# Designing a nanobody against an ATP synthase epsilon subunit, one mutation at a time

## The surface and the starting design

The target is the F0F1 ATP synthase subunit epsilon from Lentisphaerota, or possibly one domain of it. The nanobody covers a face built from strands and the loops between them. Much of that face is small and nonpolar, with threonines scattered through it and a few charged residues among them.

Target sequence: MTFPFRILTPGGTIVGGDVTHVQVRTQVGSLGVMARHAPMVAACPAGLVRIQQEGGWVAFKTDDAVLTTDGTQATLLTAHAQYAGSHDGITP

Starting nanobody sequence: QVQLQESGGGLVQAGGSLRLSCAASGSTISNYIAGWYRQAPGKEREFVAAITAEGRTVYADSVKGRFTISRDNAKNTVYLQMNSLKPEDTAVYYCAVTRPFIDPRFYWGQGTQVTVSS

The two are predicted to dock like this:
């Protein structure tokens, strides 16, 4: 199942589209977000955010971020984000 | 559209306290996620704290236990109480609000300078 995900920066949306999975590191450990995840907010220290789309996994390097979901979509709020390539075969 | 104005910055000695305010106009922000970011000279803008409409809070590790974000919806205002200030807290502090699932854009203030002397 897919759900809308975006990375939102002061300059606008870096990534917008449907994804199947978002993997982040939070202050308390790794977190995976999938469709219909319970509403939540989490602080994510600077690092990699991995998203799974129909073509596989891709990664973004972000500054400190806040991940939020309302159960139907998710947004990662950060000051900077940069595409960091594909991670097929190395990550979930 | 939302306009934000920060206030409460200034010069303070290490160990001191400041309370920043972020007054919103143009729209009520009670259902927005509100937050504070900061940028020191020569450094990237970094996350400080955020508060949801429901009152859940998150903090950067560097400020946990020292800073408290709060909101007063009757005054359409967000606050950052900064205690035990250190010289490394010196930065321009920016208030930001967003409703990322309804209107996915950031609204930013112009910033307020906080300077912590040793």
């Amino acid at each position: 199942m897919t759900f809308p995900f975006r990375i939102l920066t002061p300059g606008g949306t870096i990534v917008g589209g449907d994804v199947t999975h978002v993997q982040v590191r939070t202050q308390v450990g790794s977190l995976g977000v999938m469709a219909r995840h319970a509403p939540m907010v989490a602080a994510c220290p600077a690092g990699l955010v991995r998203i799974q789309q129909e073509g596989g996994w891709v990664a973004f390097k972000t500054d400190d971020a806040v991940l939020t979901t309302d159960g139907t979509q998710a947004t990662l709020l950060t000051a900077h984000a940069q595409y960091a390539g594909s991670h097929d075969g190395i990550t979930p | 559209q939302v306009q934000l104005q920060e206030s409460g910055g200034g010069l303070v000695q290490a160990g001191g306290s400041l309370r920043l305010s972020c007054a919103a106009s143009g729209s009520t922000i009670s259902n927005y996620i509100a937050g504070w970011y900061r940028q020191a000279p020569g450094k990237e803008r970094e996350f400080v704290a955020a508060i949801t409409a429901e009152g859940r809070t998150v903090y950067a590790d560097s400020v946990k236990g020292r800073f408290t974000i709060s909101r007063d919806n009757a005054k359409n205002t967000v606050y950052l109480q900064m205690n035990s200030l250190k010289p490394e807290d010196t930065a321009v502090y920016y208030c930001a609000v967003t409703r990322p699932f309804i209107d996915p854009r950031f609204y930013w203030g112009q910033g307020t300078q906080v300077t912590v002397s040793s």

Residues are numbered sequentially along each chain. The structures and the effects described here were all computed by a prediction model, not measured, and may not reflect real binding.

In the starting model, the binder's third CDR loop did much of the work. Its F101 lay against target residues T68, T69, D70, Q73 and A74, while its F106 covered L8, T9, P10 and L77. Nearby, T98 touched L77, P104 touched R6, and the backbone of P100 hydrogen-bonded to R6. From the first CDR, I33 met T68. The second CDR placed T52, R56 and V58 along V41, A42 and A43. Framework residues F47, R45, D61 and W108 filled out the edges, and E44 sat close to the like-charged D63.

Each candidate below changed the template, meaning the best design so far.

## 1. T98H

T98H, in the third CDR, was predicted to impair binding. In the template, T98 made a small contact with the target's L77. With histidine there, the model could not place the binder with confidence, so no new contacts can be read. Histidine is larger and more polar, which may suit a spot beside leucine poorly. The template stayed as it was.

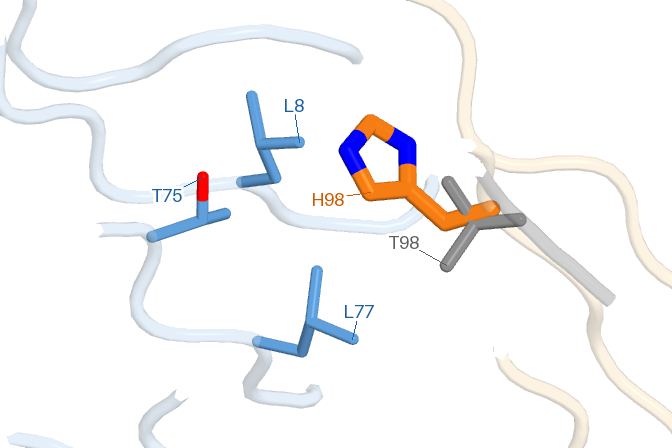
Close-up of T98H near target residues L8, T75 and L77, with the old side chain in gray, the new one in orange and the target in blue. Dashes in these pictures mark polar contacts in a single prediction; the discussion ignores those that don't recur across predictions.

## 2. F101N

F101N replaced the phenylalanine at the centre of the loop with asparagine, and was inferior by the score. F101 had been in contact with T68, T69, D70, Q73 and A74. Asparagine is smaller and polar, so it probably could not cover the same area. The model settled on no reliable placement for this candidate, and it was dropped.

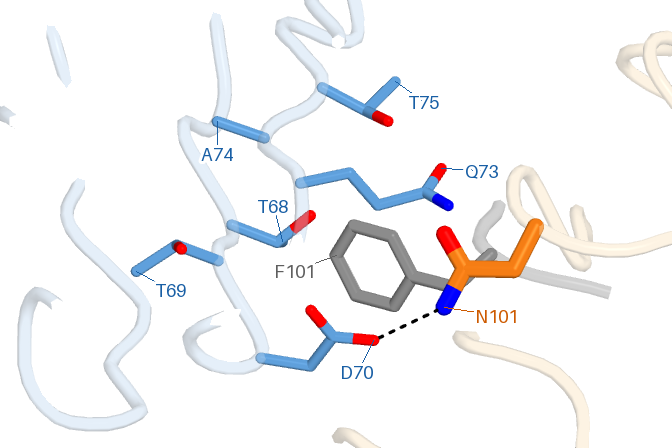
Close-up of F101N beside target residues T68, T69, D70, Q73, A74 and T75.

## 3. F106E

F106E put a negative charge where the binder's other large loop aromatic had been. It was predicted to be damaging. F106 had covered L8, T9, P10 and L77, a largely nonpolar patch of the target. A charged glutamate is likely to be uncomfortable there, though the predicted pose was too uncertain to show where it would go. The template was kept.

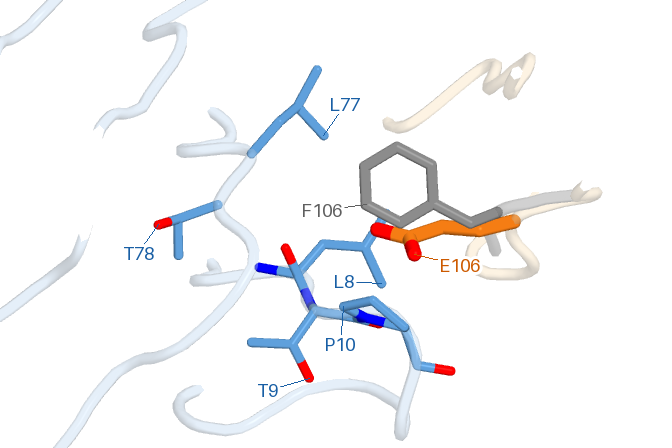
Close-up of F106E, laid onto the earlier design's pose, near target residues L8, T9, P10, L77 and T78.

## 4. F101R

F101R returned to position 101 with a long, positively charged side chain. It was computed to be unfavorable. An arginine might have been attracted to the acidic D70 on the target, but any such gain did not rescue the candidate. The likeliest cost is the loss of the aromatic ring that had rested on T68 through A74. Again the model gave no dependable pose, and F101 remained.

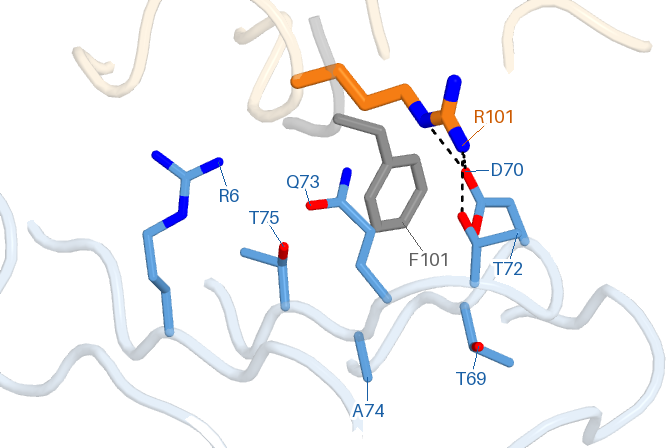
Close-up of F101R near target residues R6, T69, D70, T72, Q73, A74 and T75.

## 5. F106K

F106K tried the opposite charge from glutamate at position 106, and it too was predicted to weaken binding. The contacts at stake were the same: L8, T9, P10 and L77 on the target. Lysine is long, but its charged end has little to gain from a nonpolar patch, which may be why it fared poorly. Its placement was uncertain, and the template did not change.

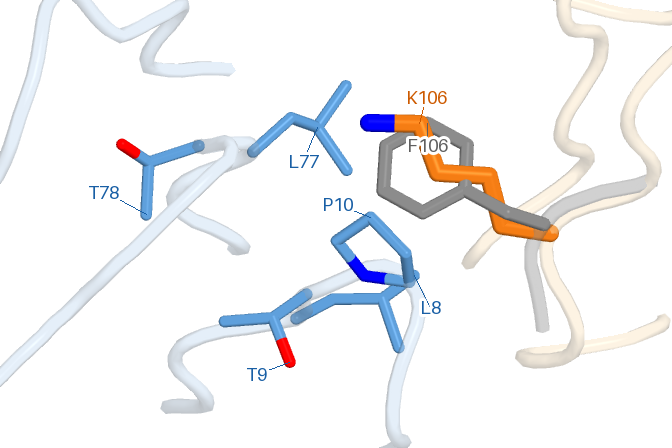
Close-up of F106K, laid onto the earlier design's pose, near target residues L8, T9, P10, L77 and T78.

## 6. I33S

I33S moved to the first CDR, trimming isoleucine to serine. The candidate scored as inferior to the template. I33 had made one listed contact, with the target's T68. Serine is smaller and polar, so it probably gave up much of that nonpolar contact. No trustworthy bound arrangement emerged, and I33 was retained.

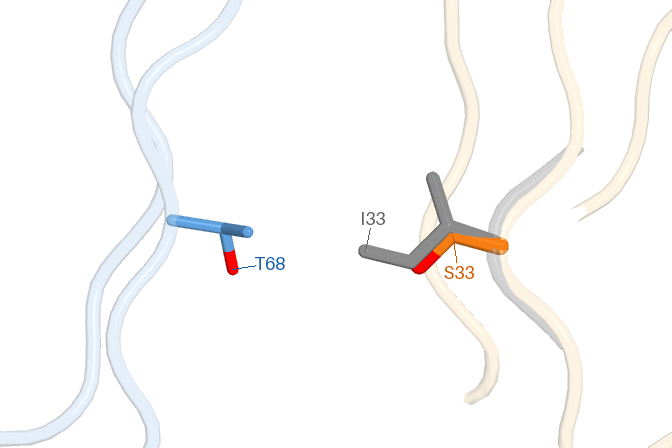
Close-up of I33S, laid onto the earlier design's pose, beside target residue T68.

## 7. F101I

F101I kept position 101 nonpolar but removed its aromatic ring. It was predicted to be damaging. This is informative beside the asparagine and arginine candidates, because polarity cannot be blamed here. Isoleucine is a smaller, differently shaped side chain, and it may not spread across T68, T69, D70, Q73 and A74 as phenylalanine did. The pose was not confident, so that remains an inference. The template carried on.

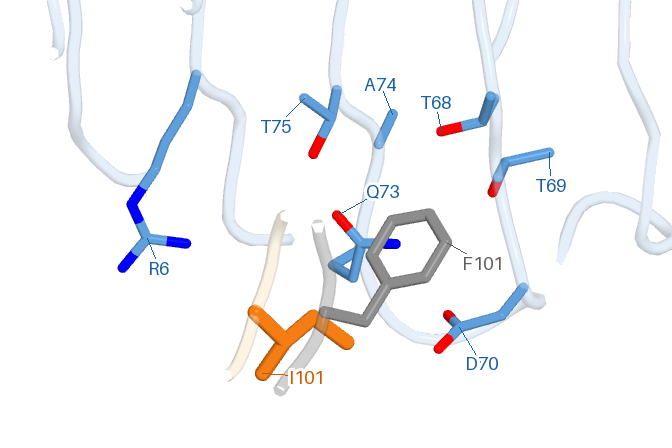
Close-up of F101I near target residues R6, T68, T69, D70, Q73, A74 and T75.

## 8. F106H

F106H swapped one aromatic ring for another, more polar one. The exchange was computed to be unfavorable. Histidine is also smaller than phenylalanine, and either difference could matter against L8, T9, P10 and L77. Being aromatic was evidently not enough at this position. As the model offered no firm pose, the contacts cannot settle which property counted, and F106 stayed.

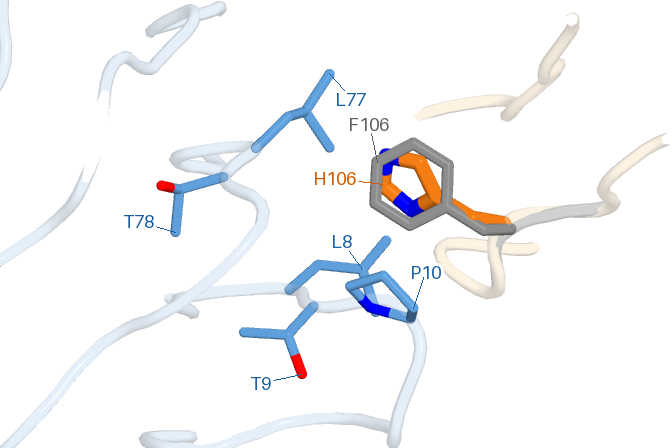
Close-up of F106H, laid onto the earlier design's pose, near target residues L8, T9, P10, L77 and T78.

## 9. F101M

F101M offered a long, flexible, nonpolar side chain in place of the ring. It was predicted to impair binding. Methionine comes closer to phenylalanine in size than isoleucine does, yet it did no better than rank below the template. That fits the idea that the T68 to A74 surface favors an aromatic ring. The binder's placement was once more unclear, and the mutation was not kept.

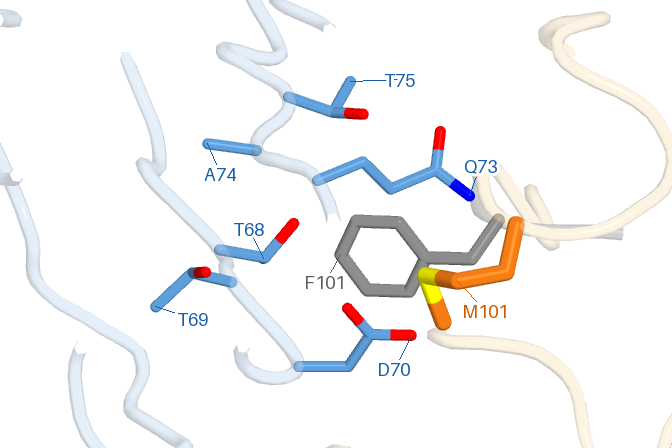
Close-up of F101M beside target residues T68, T69, D70, Q73, A74 and T75.

## 10. F106I

F106I tested a nonpolar but non-aromatic side chain at position 106, and ranked below the template. Isoleucine should tolerate the company of L8, P10 and L77, so polarity is not the problem. Its smaller size and missing ring may have left the patch less well covered. The model could not commit to a pose, and phenylalanine was kept.

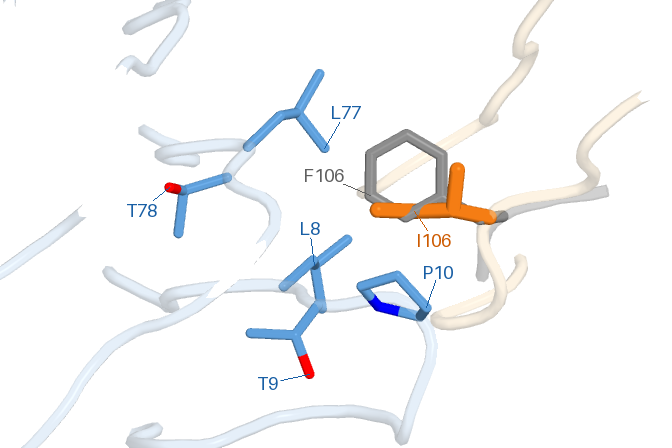
Close-up of F106I near target residues L8, T9, P10, L77 and T78.

## 11. F101Q

F101Q placed a polar, uncharged side chain at position 101. It was predicted to weaken binding. Glutamine can form hydrogen bonds, and the target offers threonines, D70 and Q73 nearby, but that potential did not make up for losing phenylalanine. The missing ring is again the simplest explanation, though without a confident pose it is unproven. The template was unchanged.

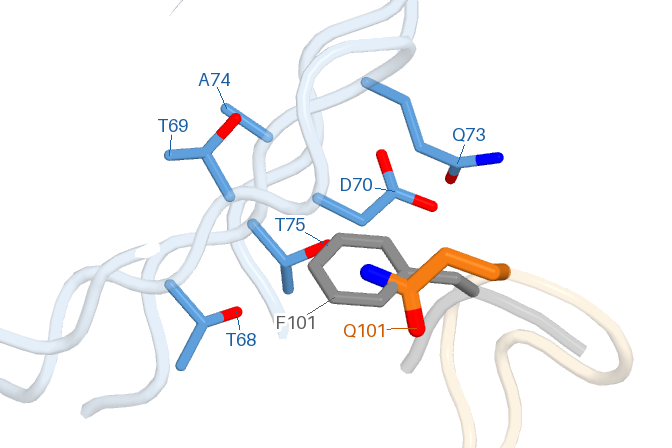
Close-up of F101Q beside target residues T68, T69, D70, Q73, A74 and T75.

## 12. P104I

P104I, later in the same loop, was predicted to be strongly advantageous, far ahead of the template. P104 had only touched the target's R6. In the new model, the backbone of I104 hydrogen-bonded to T13, including a backbone-to-backbone bond. Proline's backbone is poorly suited to such pairing, which may explain the gain. Elsewhere, D103's backbone bonded to R6, F101 also reached T75, and I33 shifted from T68 to L77. P104I was carried forward as the new template.

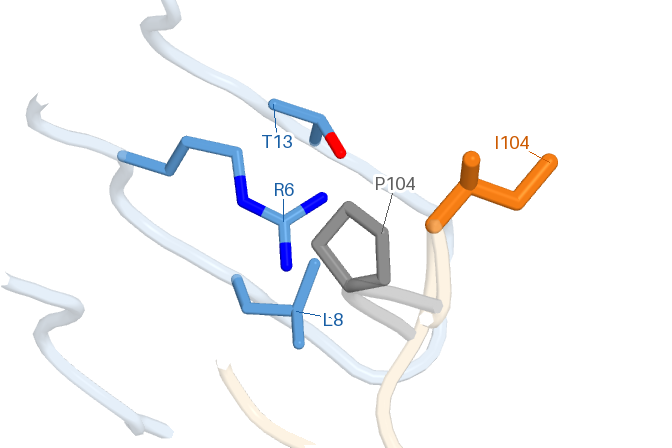
Close-up of P104I, with the old binder laid onto the new pose, near target residues R6, L8 and T13.

## 13. F106G

F106G removed the side chain at position 106 altogether, now in the P104I background. It was predicted to be severely damaging. The backbone bond between position 106 and the target's T9 survived, but the side chain's contacts with T9, P10 and L77 disappeared. Y37, R105 and W108 picked up new contacts, while F101 lost T68 and T75. The new contacts evidently did not compensate for the missing ring, and F106 was kept.

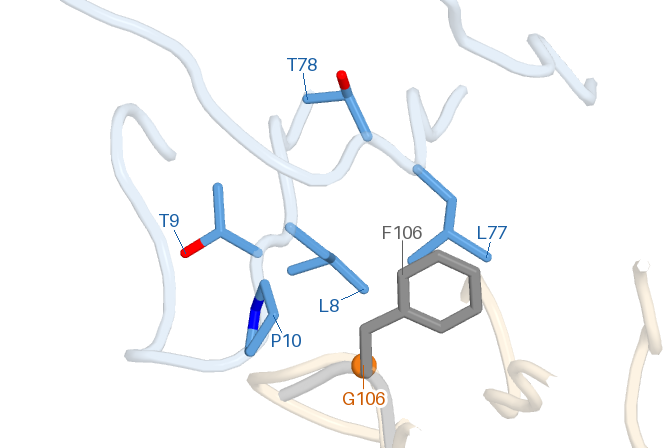
Close-up of F106G near target residues L8, T9, P10, L77 and T78.

## 14. F101V

F101V brought a small nonpolar side chain to position 101, and was inferior by the score. This time the contacts could be read. Phenylalanine had touched T68, T69, D70, Q73, A74 and T75; valine kept only Q73, with its backbone bonding to R6. P100's backbone bond to T75 and W108's contact with A79 were lost as well. Valine is probably too small to cover this surface. The template held.

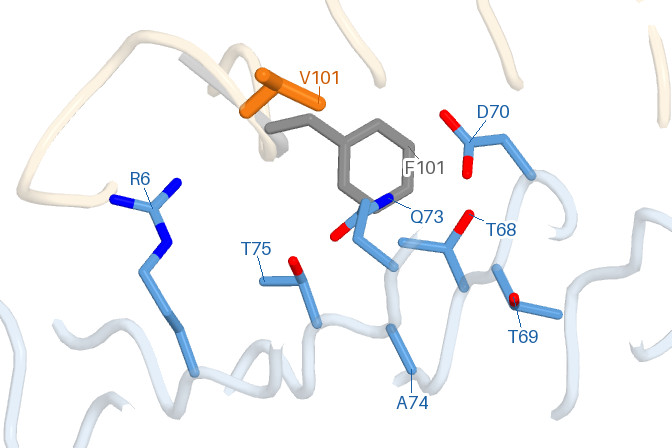
Close-up of F101V near target residues R6, T68, T69, D70, Q73, A74 and T75.

## 15. F101Y

F101Y kept the aromatic ring and added a hydroxyl group. It was predicted to improve binding. Tyrosine held every target contact phenylalanine had made, from T68 to T75, and its side chain added hydrogen bonds to T68 and to the backbone of T68, T69 and D70. Keeping the ring while gaining polar contacts is a plausible reason for the improvement. The backbone of D61 also bonded to Q27. F101Y joined P104I in the template.

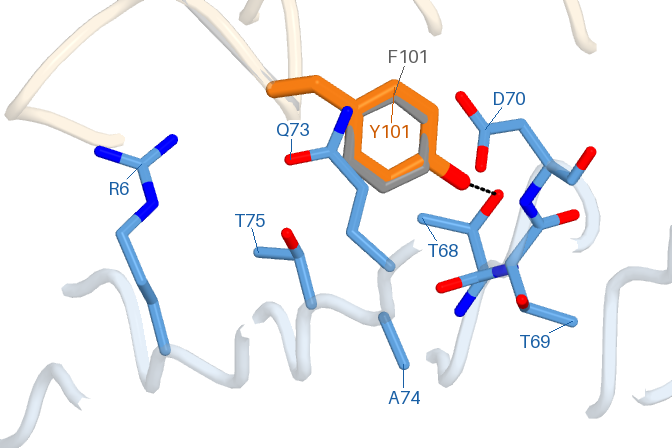
Close-up of F101Y near target residues R6, T68, T69, D70, Q73, A74 and T75.

## 16. I102V

I102V shortened the neighbouring side chain slightly. It was predicted to be tolerated, with almost no difference from the template. I102 had made only marginal contact with the target's R6, and V102 did the same. A modest change in size, at a position that contributes little, would be expected to matter little. With no gain, the template kept isoleucine.

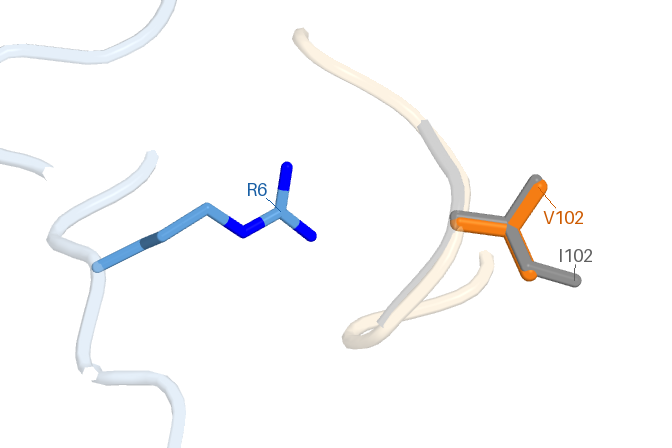
Close-up of I102V beside target residue R6.

## 17. V58Y

V58Y, in the second CDR, exchanged valine for a much larger aromatic residue. It was computed to be highly unfavorable. V58 had nestled against V41, A42 and A43 on the target. Tyrosine's bulk probably does not fit in the space valine occupied, although the model produced no confident pose to confirm this. V58 stayed in place.

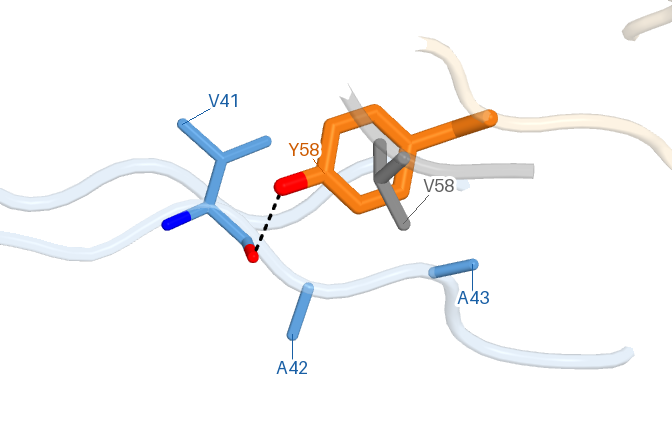
Close-up of V58Y beside target residues V41, A42 and A43.

## 18. R56V

R56V replaced a charged second-CDR residue with a small nonpolar one, and was predicted to impair binding. R56 had only grazed P39, M40 and V41, whereas V56 rested on V41, and F106 gained contact with P10. On paper these contacts look no worse, so they do not explain the result. The template was left unchanged.

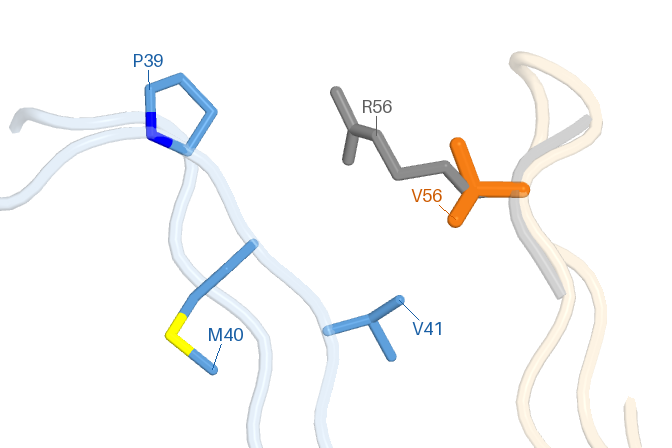
Close-up of R56V near target residues P39, M40 and V41.

## The final design

The best design combined P104I and F101Y, and was predicted to be far stronger than the starting nanobody.

Final nanobody sequence: QVQLQESGGGLVQAGGSLRLSCAASGSTISNYIAGWYRQAPGKEREFVAAITAEGRTVYADSVKGRFTISRDNAKNTVYLQMNSLKPEDTAVYYCAVTRPYIDIRFYWGQGTQVTVSS

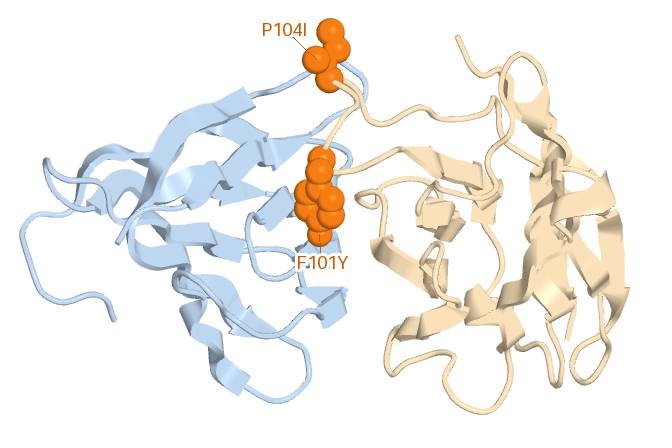
The whole final complex, with the target in pale blue, the binder in pale orange and the changed side chains as orange spheres.

## What this target wants from a binder

The predictions favor a third CDR loop that anchors two large aromatic residues. At position 101, facing T68 through T75, they favor an aromatic ring, best with a hydroxyl group: tyrosine beat phenylalanine, while asparagine, arginine, isoleucine, methionine, glutamine and valine all ranked below it. At position 106, facing L8, T9, P10 and L77, they favor phenylalanine. Charge, histidine's polar ring, isoleucine and glycine were all unfavorable there.

Position 104 seems to need a residue whose backbone can pair with T13. Isoleucine did so and proline did not, but no other residue was tried.

Around these anchors, the advice rests on single mutations. The predictions favor a nonpolar residue at 33 over serine, threonine at 98 over histidine, and compact valine at 58 over tyrosine, beside V41, A42 and A43. Arginine at 56 is worth keeping, for reasons the contacts leave unclear, while position 102 appears to accept either isoleucine or valine.

The things to avoid are polar or undersized replacements for the two loop aromatics, and excess bulk against the small residues at 41 to 43.